Engineer: What is the target, and what are we pairing it with?

Analyst: It is a transcription regulator from Companilactobacillus, possibly just one domain of it, and the binder is a nanobody. Effects on binding are estimated from modeled structures and have not been tested experimentally.

Engineer: Here are the sequences, each numbered sequentially rather than by an antibody scheme.

Target: MDRIFGILIKNVSNDLNRDAEKFAVTLDLTRMQMSIIDYIARNESDRDIFQKDIEKEFNIRRASATSALKLMEKKDLLVRVPTQKDARLKRLILTTKSRQMTEKISDYFETTENMVNQIVGAKKISTVKEGLTKISDYFNK

Starting nanobody: EVQLVESGGGLVQTGDSLRLSCAASGSISGKFAGAWFRQAPGKQRELVARVLRNGFPMYADFAKVRFTISRDTAKQTVYLQMSSLRPEDTAVYYCAVFQNKDFYWGQGTQVTVSS

Computed backbone of the complex, before any changes:
């Protein structure tokens, strides 16, 4: 059956988000908080991570990112630390609380990624990802 | 090289229980993730349950109450305990095992639930 592309994307996004929410709640996290923790953990050894990186990675508005990060700080999941160069520019640092979760979170995302690759097929998954990237690039011109 | 062999399928009646087993031949070093999928005639293969490398189980909504996934790391075996079976559970059940980047499928075992 051939559906409108946008409906397919919305349905898959909803399905993946609901699955991630099922896991995230076991850690007392929202799906977005879990994703932010995973992103910081994967990248912090290479560079400092700032709010603008969260906005870009998850394609969300500044106000939404601010609200999420404030709540995460309130929940002791991260701290925002002024840089020495610019005290207004605050780097995001995971707390001990969230670092204790990073292996479990990585396990979830890695397992889920590999499962999706197998469902779609290793031959086809690269083509699907390339197509999604092209569409995203077109609309973000 | 890892090969997965499912067993435990068969013909049962509504309300019965079955335990599916999936044993890996060949060496799997360390902890592994496991999953069960099913495919009913004319339908797409769908996830039933999975167990992450740390042992945490996750379920599809339809399986949450009636099915239990577990894993025995020493025996390199993944289990699916199914209870209160219904005709809509009729399908070929496929085991999958994931370690690192390697994903292995079993050949499937038929479960048929008569009314």

Where is the site?

Analyst: It lies on helices, taking in target D19, K22 and F23 and a stretch from E103 to Q118. The nanobody's CDR2 faces target F23 and the area around D107, while CDR3 lies near N114 and Q118. In the framework, binder F37 and L47 meet target M115, and binder D61 forms a salt bridge with target K22.

Engineer: Call the best design so far the template, with every swap made in the nanobody. What does F98G+F103H do in CDR3?

Analyst: This mutant is predicted to be damaging. Glycine gives up the contacts F98 makes with target T111 and N114. H103 still reaches target N114 and Q118 but loses M115. Binder W105 picks up target Q118, which apparently does not make up for the lost nonpolar surface.

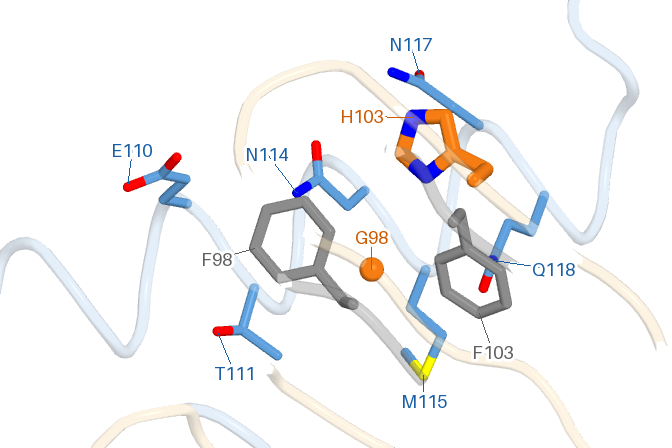
F103H and F98G near target T111, N114, M115 and Q118, with old side chains in gray, new ones in orange and target residues in blue. These views use one predicted model apiece and draw its polar contacts as dashes; the description keeps to bonds found in a majority of the models.

Engineer: How about M58W+F103I?

Analyst: The pair is predicted to be severely damaging, leaving no reliable binding arrangement. In the template, M58 of CDR2 nestles against target K22, F23 and Y108, and F103 covers target N114, M115 and Q118. A rigid tryptophan may not fit where a flexible methionine does, but this mutant cannot separate the swaps.

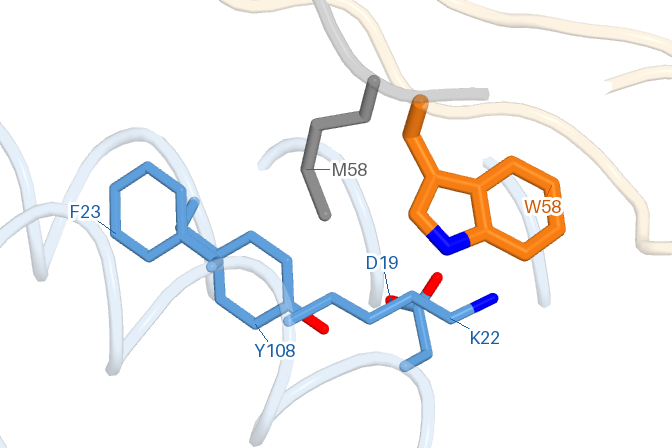
M58W beside target D19, K22, F23 and Y108.

Engineer: And R53K+F56L+Y59Q, all in CDR2?

Analyst: Damaging, according to the prediction. K53 keeps arginine's salt bridge to target E110 but not the one to D107. L56 holds target F23 and lets go of T26, while Q59 loses the backbone hydrogen bond to target K22. These small losses may add up.

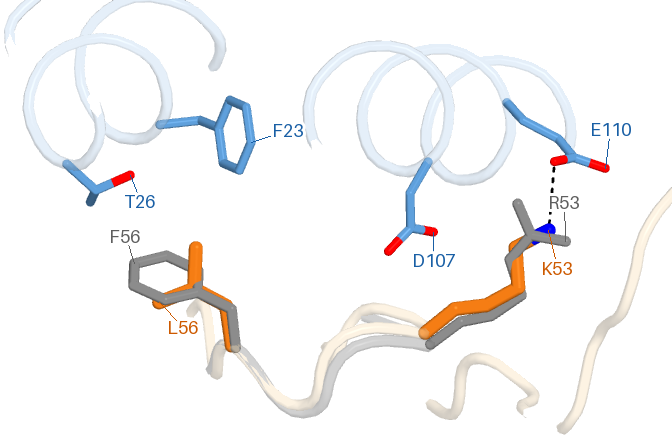
R53K and F56L with target F23, T26, D107 and E110.

Engineer: What happens with A33V+L52E+F98T?

Analyst: That is predicted to be highly damaging, and the complex becomes too uncertain to read. In the template, A33 of CDR1 grazes target T111, F98 lies against target T111 and N114, and L52 sits among target F23, Y108 and T111. Putting a carboxylate in that largely nonpolar patch is a plausible cause, though the other swaps may contribute.

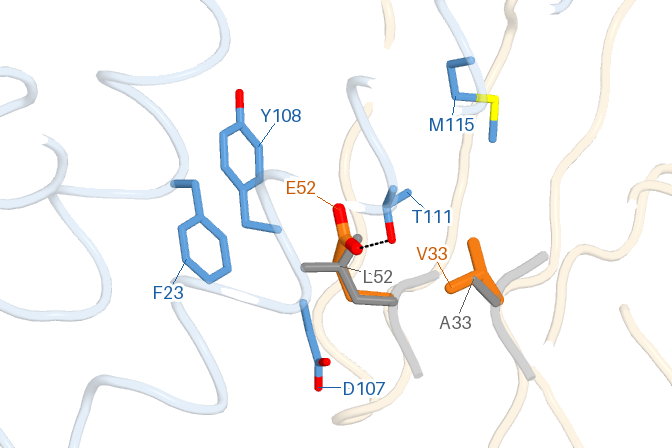
L52E and A33V near target F23, Y108 and T111.

Engineer: What about K101H alone?

Analyst: It is predicted to be tolerated, with essentially no change, so the template stays. K101 in CDR3 has no consistent partner, and histidine only brushes target N114. Binder F37 slips away from target I119 at no evident cost.

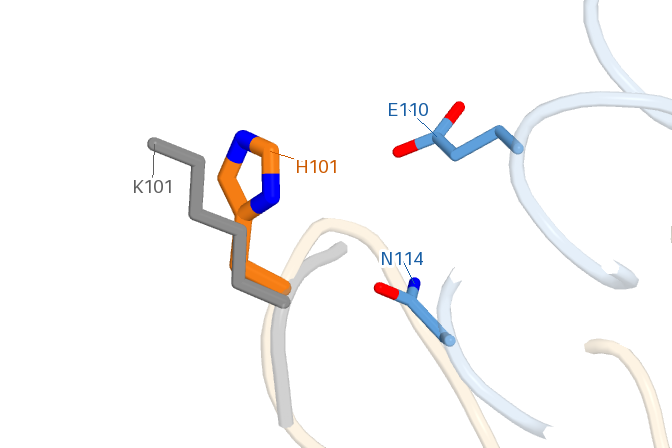
K101H near target E110 and N114.

Engineer: How does R50E+L52G+F56L fare?

Analyst: The prediction is that it is severely damaging, with no dependable placement on the target. R50 in CDR2 normally makes a salt bridge with target D19, hydrogen-bonds to T112 and rests on M115. Glutamate would probably repel D19, and the other swaps remove nonpolar bulk beside target F23. Their separate shares are unknown.

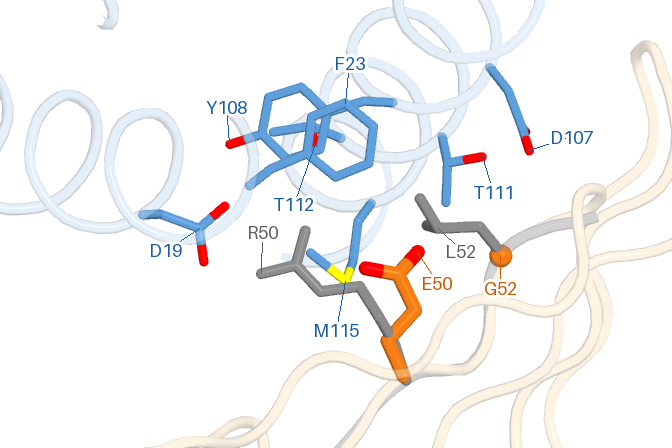
R50E and L52G, laid onto the template's pose, near target D19, F23, Y108, T112 and M115.

Engineer: And R53V+M58I+Y59L?

Analyst: These together are predicted to be damaging. Uncharged V53 cannot form arginine's salt bridges with target D107 and E110, and only skims D107. I58 keeps target F23 and Y108 but loses K22, and L59 no longer makes the backbone hydrogen bond to that lysine. Polar attachments seem to loosen on both sides of CDR2.

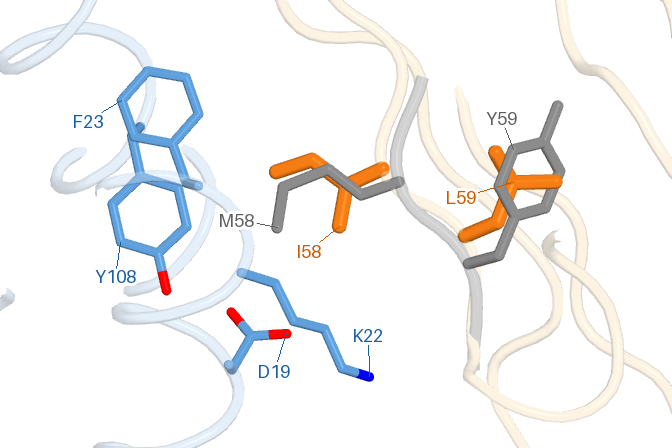
M58I and Y59L beside target K22, F23 and Y108.

Engineer: What does F98S+F103Y give?

Analyst: This mutant is predicted to be advantageous and becomes the template. S98 only lightly meets target N114 and Q118. Y103 leaves target M115, keeps N114 and Q118, and adds a hydrogen bond to N117. The backbones of binder V97 and Y104 now hydrogen-bond to target Q118, although binder R53 loses some contact with target D107. CDR3 may settle better against these amide side chains, but neither swap can take the credit alone.

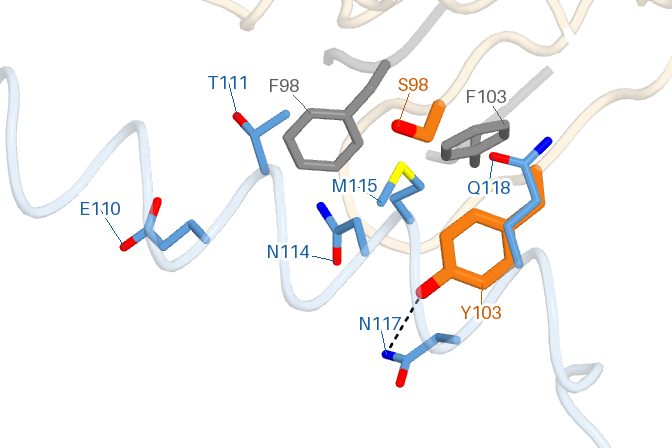
F103Y and F98S near target T111, N114, N117 and Q118.

Engineer: From that template, what about R53L+A96T?

Analyst: It is predicted to be damaging. L53 lies against target D107 and E110 and makes a backbone hydrogen bond to T111, but the salt bridge to D107 is gone. T96 in CDR3 turns a faint contact with target Q118 into a hydrogen bond, while backbone bonds from binder V97 to target Q118 and binder N54 to target D107 disappear. The new bonds apparently do not repay the losses.

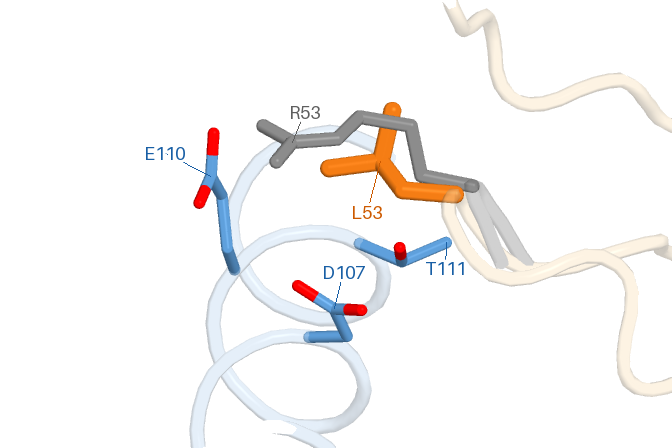
R53L with target D107, E110 and T111.

Engineer: And N54L by itself?

Analyst: The swap is predicted to be advantageous, so it is carried forward. Asparagine at this CDR2 position meets only target D107. Leucine keeps that contact and its backbone hydrogen bond while extending to target E103 and K104, and binder R53 regains its own backbone bond to D107. Charged side chains have nonpolar stems, which likely give leucine a surface to rest on.

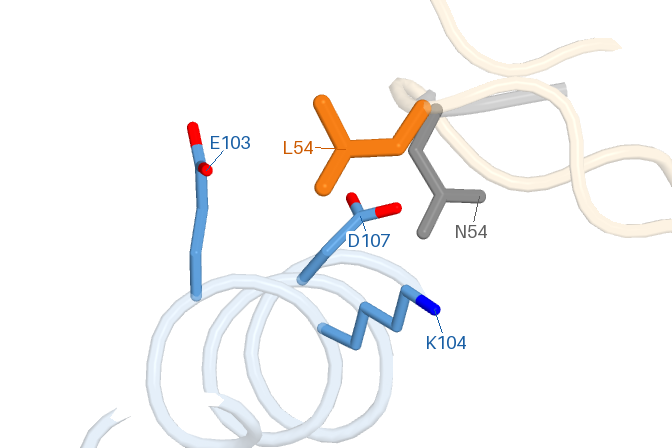
N54L beside target E103, K104 and D107.

Engineer: What is the effect of N100G?

Analyst: It is predicted to be tolerated, neither better nor worse, and the template is unchanged. This CDR3 position hydrogen-bonds to target N114 through its backbone, which glycine can do too.

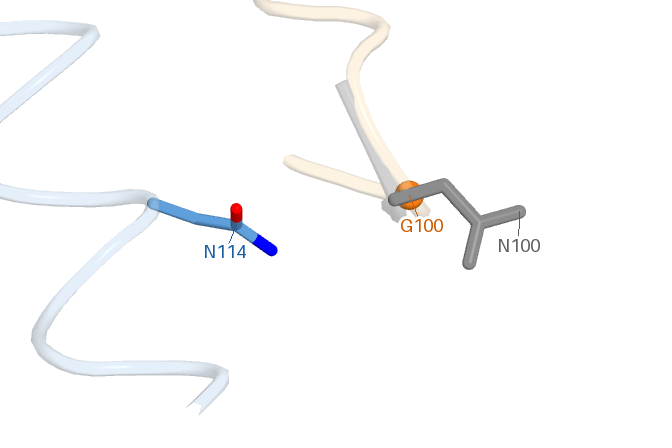
N100G next to target N114.

Engineer: How about L52F+N100G+Y103F?

Analyst: The combination is predicted to be advantageous, and all three swaps enter the template. F52 keeps target Y108 and T111 and trades F23 for D107. Binder F56 shifts from target T26 toward K104 and D107. G100 retains its backbone bond, F103 keeps only target Q118, and binder R50 loses its hydrogen bond to target T112. Since N100G alone is neutral, a snugger CDR2 is a reasonable guess, though Y103F could also matter.

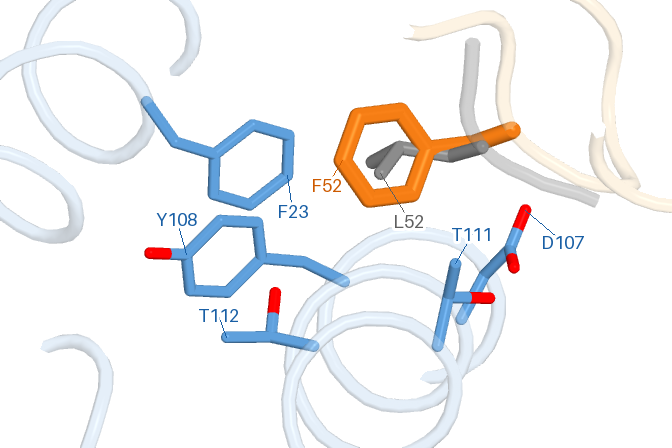
L52F among target F23, D107, Y108 and T111.

Engineer: What about L54F+F56W+M58Y?

Analyst: That is predicted to be very damaging, and no trustworthy pose emerges. In the template, these positions jointly cover target F23, E103, K104, D107 and Y108. Enlarging all three may overcrowd a surface that is already filled.

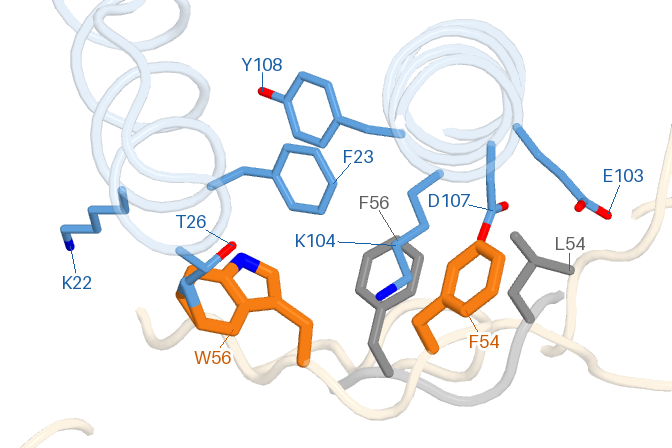
L54F and F56W near target F23, E103, K104, D107 and Y108.

Engineer: And R50I+F52M?

Analyst: Strongly damaging is the prediction. I50 touches target T111 but gives up the D19 salt bridge and the M115 contact. M52 meets target F23, Y108 and T111, and both it and binder F56 lose target D107. Leaving D19 without its partner is a likely cost, although it is not isolated here.

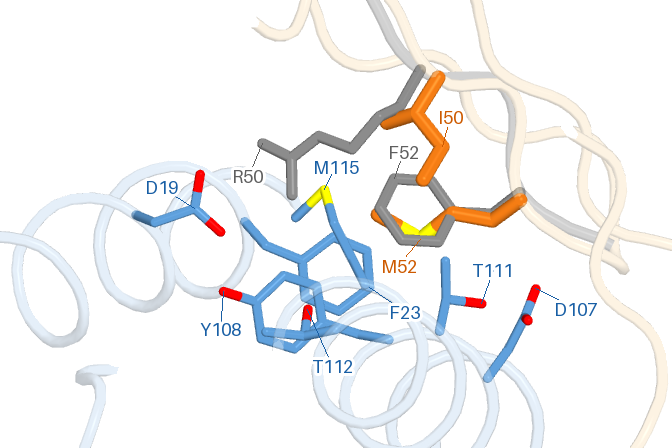
F52M and R50I with target D19, F23, D107, Y108, T111 and M115.

Engineer: What does M58W do alone?

Analyst: Even alone it is predicted to be severely damaging. Methionine fits against target F23 and Y108, whereas tryptophan leaves both and merely grazes D19 and K22. Contacts gained from binder R50 to target T112 and binder F103 to target N114 do not rescue it. The ring is probably too bulky, which could also explain the earlier M58W+F103I result.

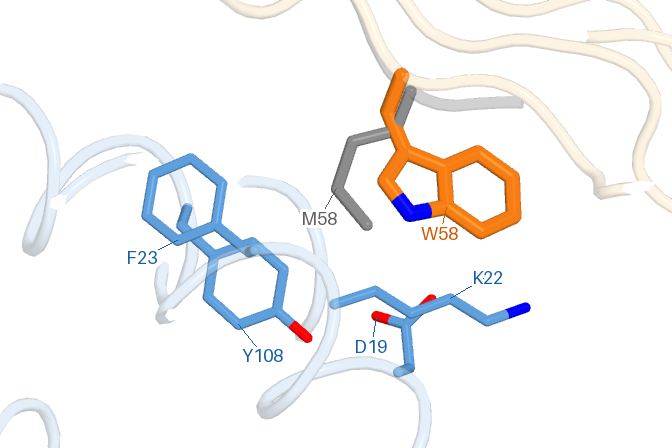
M58W near target D19, K22, F23 and Y108.

Engineer: How does S98N compare?

Analyst: It is predicted to be tolerated, with no real gain, so serine stays. By now S98 hydrogen-bonds to target N114. Asparagine does the same with some added contact, suggesting that either small polar side chain serves.

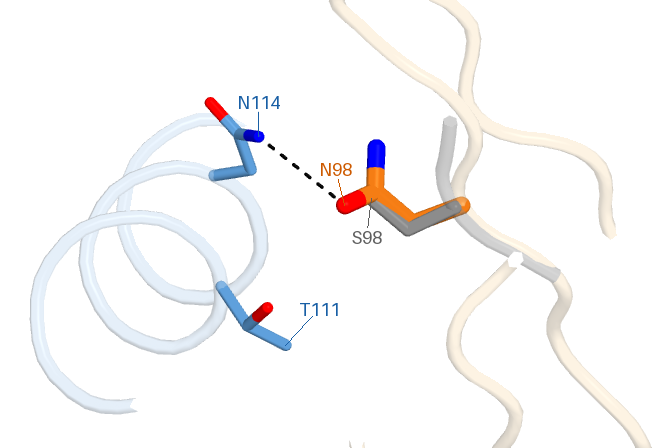
S98N beside target T111 and N114.

Engineer: What if we make F52L?

Analyst: Going back is predicted to be damaging. Leucine regains target F23 but loses D107, and binder F56 returns to target T26, leaving K104 and D107. This isolates position 52 and supports phenylalanine there, perhaps because its ring also helps position F56.

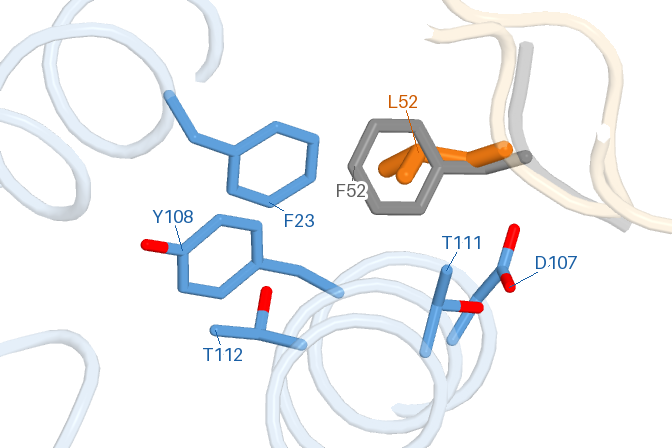
F52L among target F23, D107, Y108 and T111.

Engineer: And F52L+L54F+G100N?

Analyst: This mutant is also predicted to be damaging. L52 and binder F56 shift as before, F54 keeps target K104 and D107 but loses E103, and N100 preserves the backbone bond to target N114. Binder R50 regains its bond to target T112. F52L could account for the decline, so the effect of L54F is unclear.

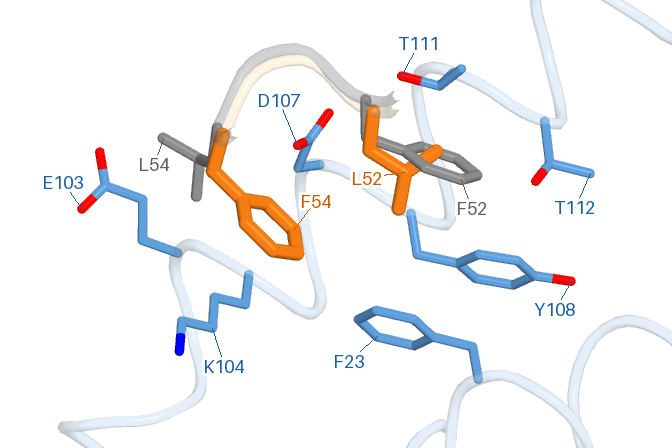
F52L and L54F near target F23, E103, K104, D107 and Y108.

Engineer: Which design comes out best overall?

Analyst: The one carrying L52F+N54L+F98S+N100G, with position 103 back at phenylalanine. It is predicted to be far better than the start, with a confidently modeled interface.

Its sequence is: EVQLVESGGGLVQTGDSLRLSCAASGSISGKFAGAWFRQAPGKQRELVARVFRLGFPMYADFAKVRFTISRDTAKQTVYLQMSSLRPEDTAVYYCAVSQGKDFYWGQGTQVTVSS

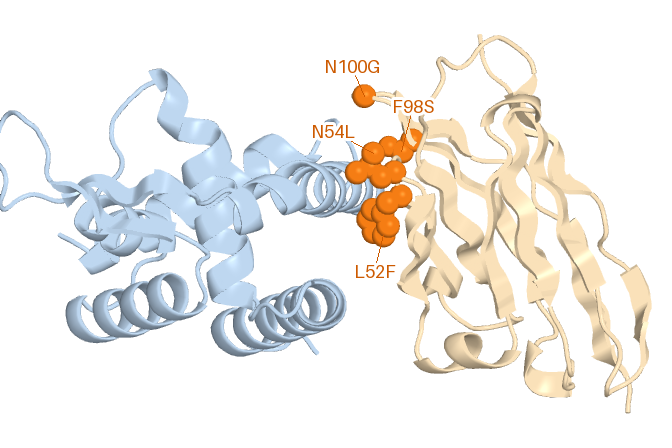
The whole final complex, with the target in pale blue, the nanobody in pale orange and side chains that differ from the start as orange spheres.

Engineer: So what does this target want from a binder?

Analyst: The predictions favor a well-fitted nonpolar CDR2 flanked by salt bridges. Binder F52, F56 and flexible M58 cover the area around target F23 and Y108, and L54 rests along target E103, K104 and D107. Binder R50 pairs with target D19, R53 with target D107 and E110, and D61 with target K22, while framework F37 and L47 cover target M115.

In CDR3, they favor a small polar residue at 98 and a backbone bond from 100, both to target N114, plus an aromatic ring at 103 against target Q118. Positions 100 and 101 appear forgiving.

They argue most directly against tryptophan at 58 and a return to leucine at 52. On evidence from combined swaps only, they also disfavor replacing either arginine, putting an acid or glycine at 52, and enlarging 54, 56 and 58 together.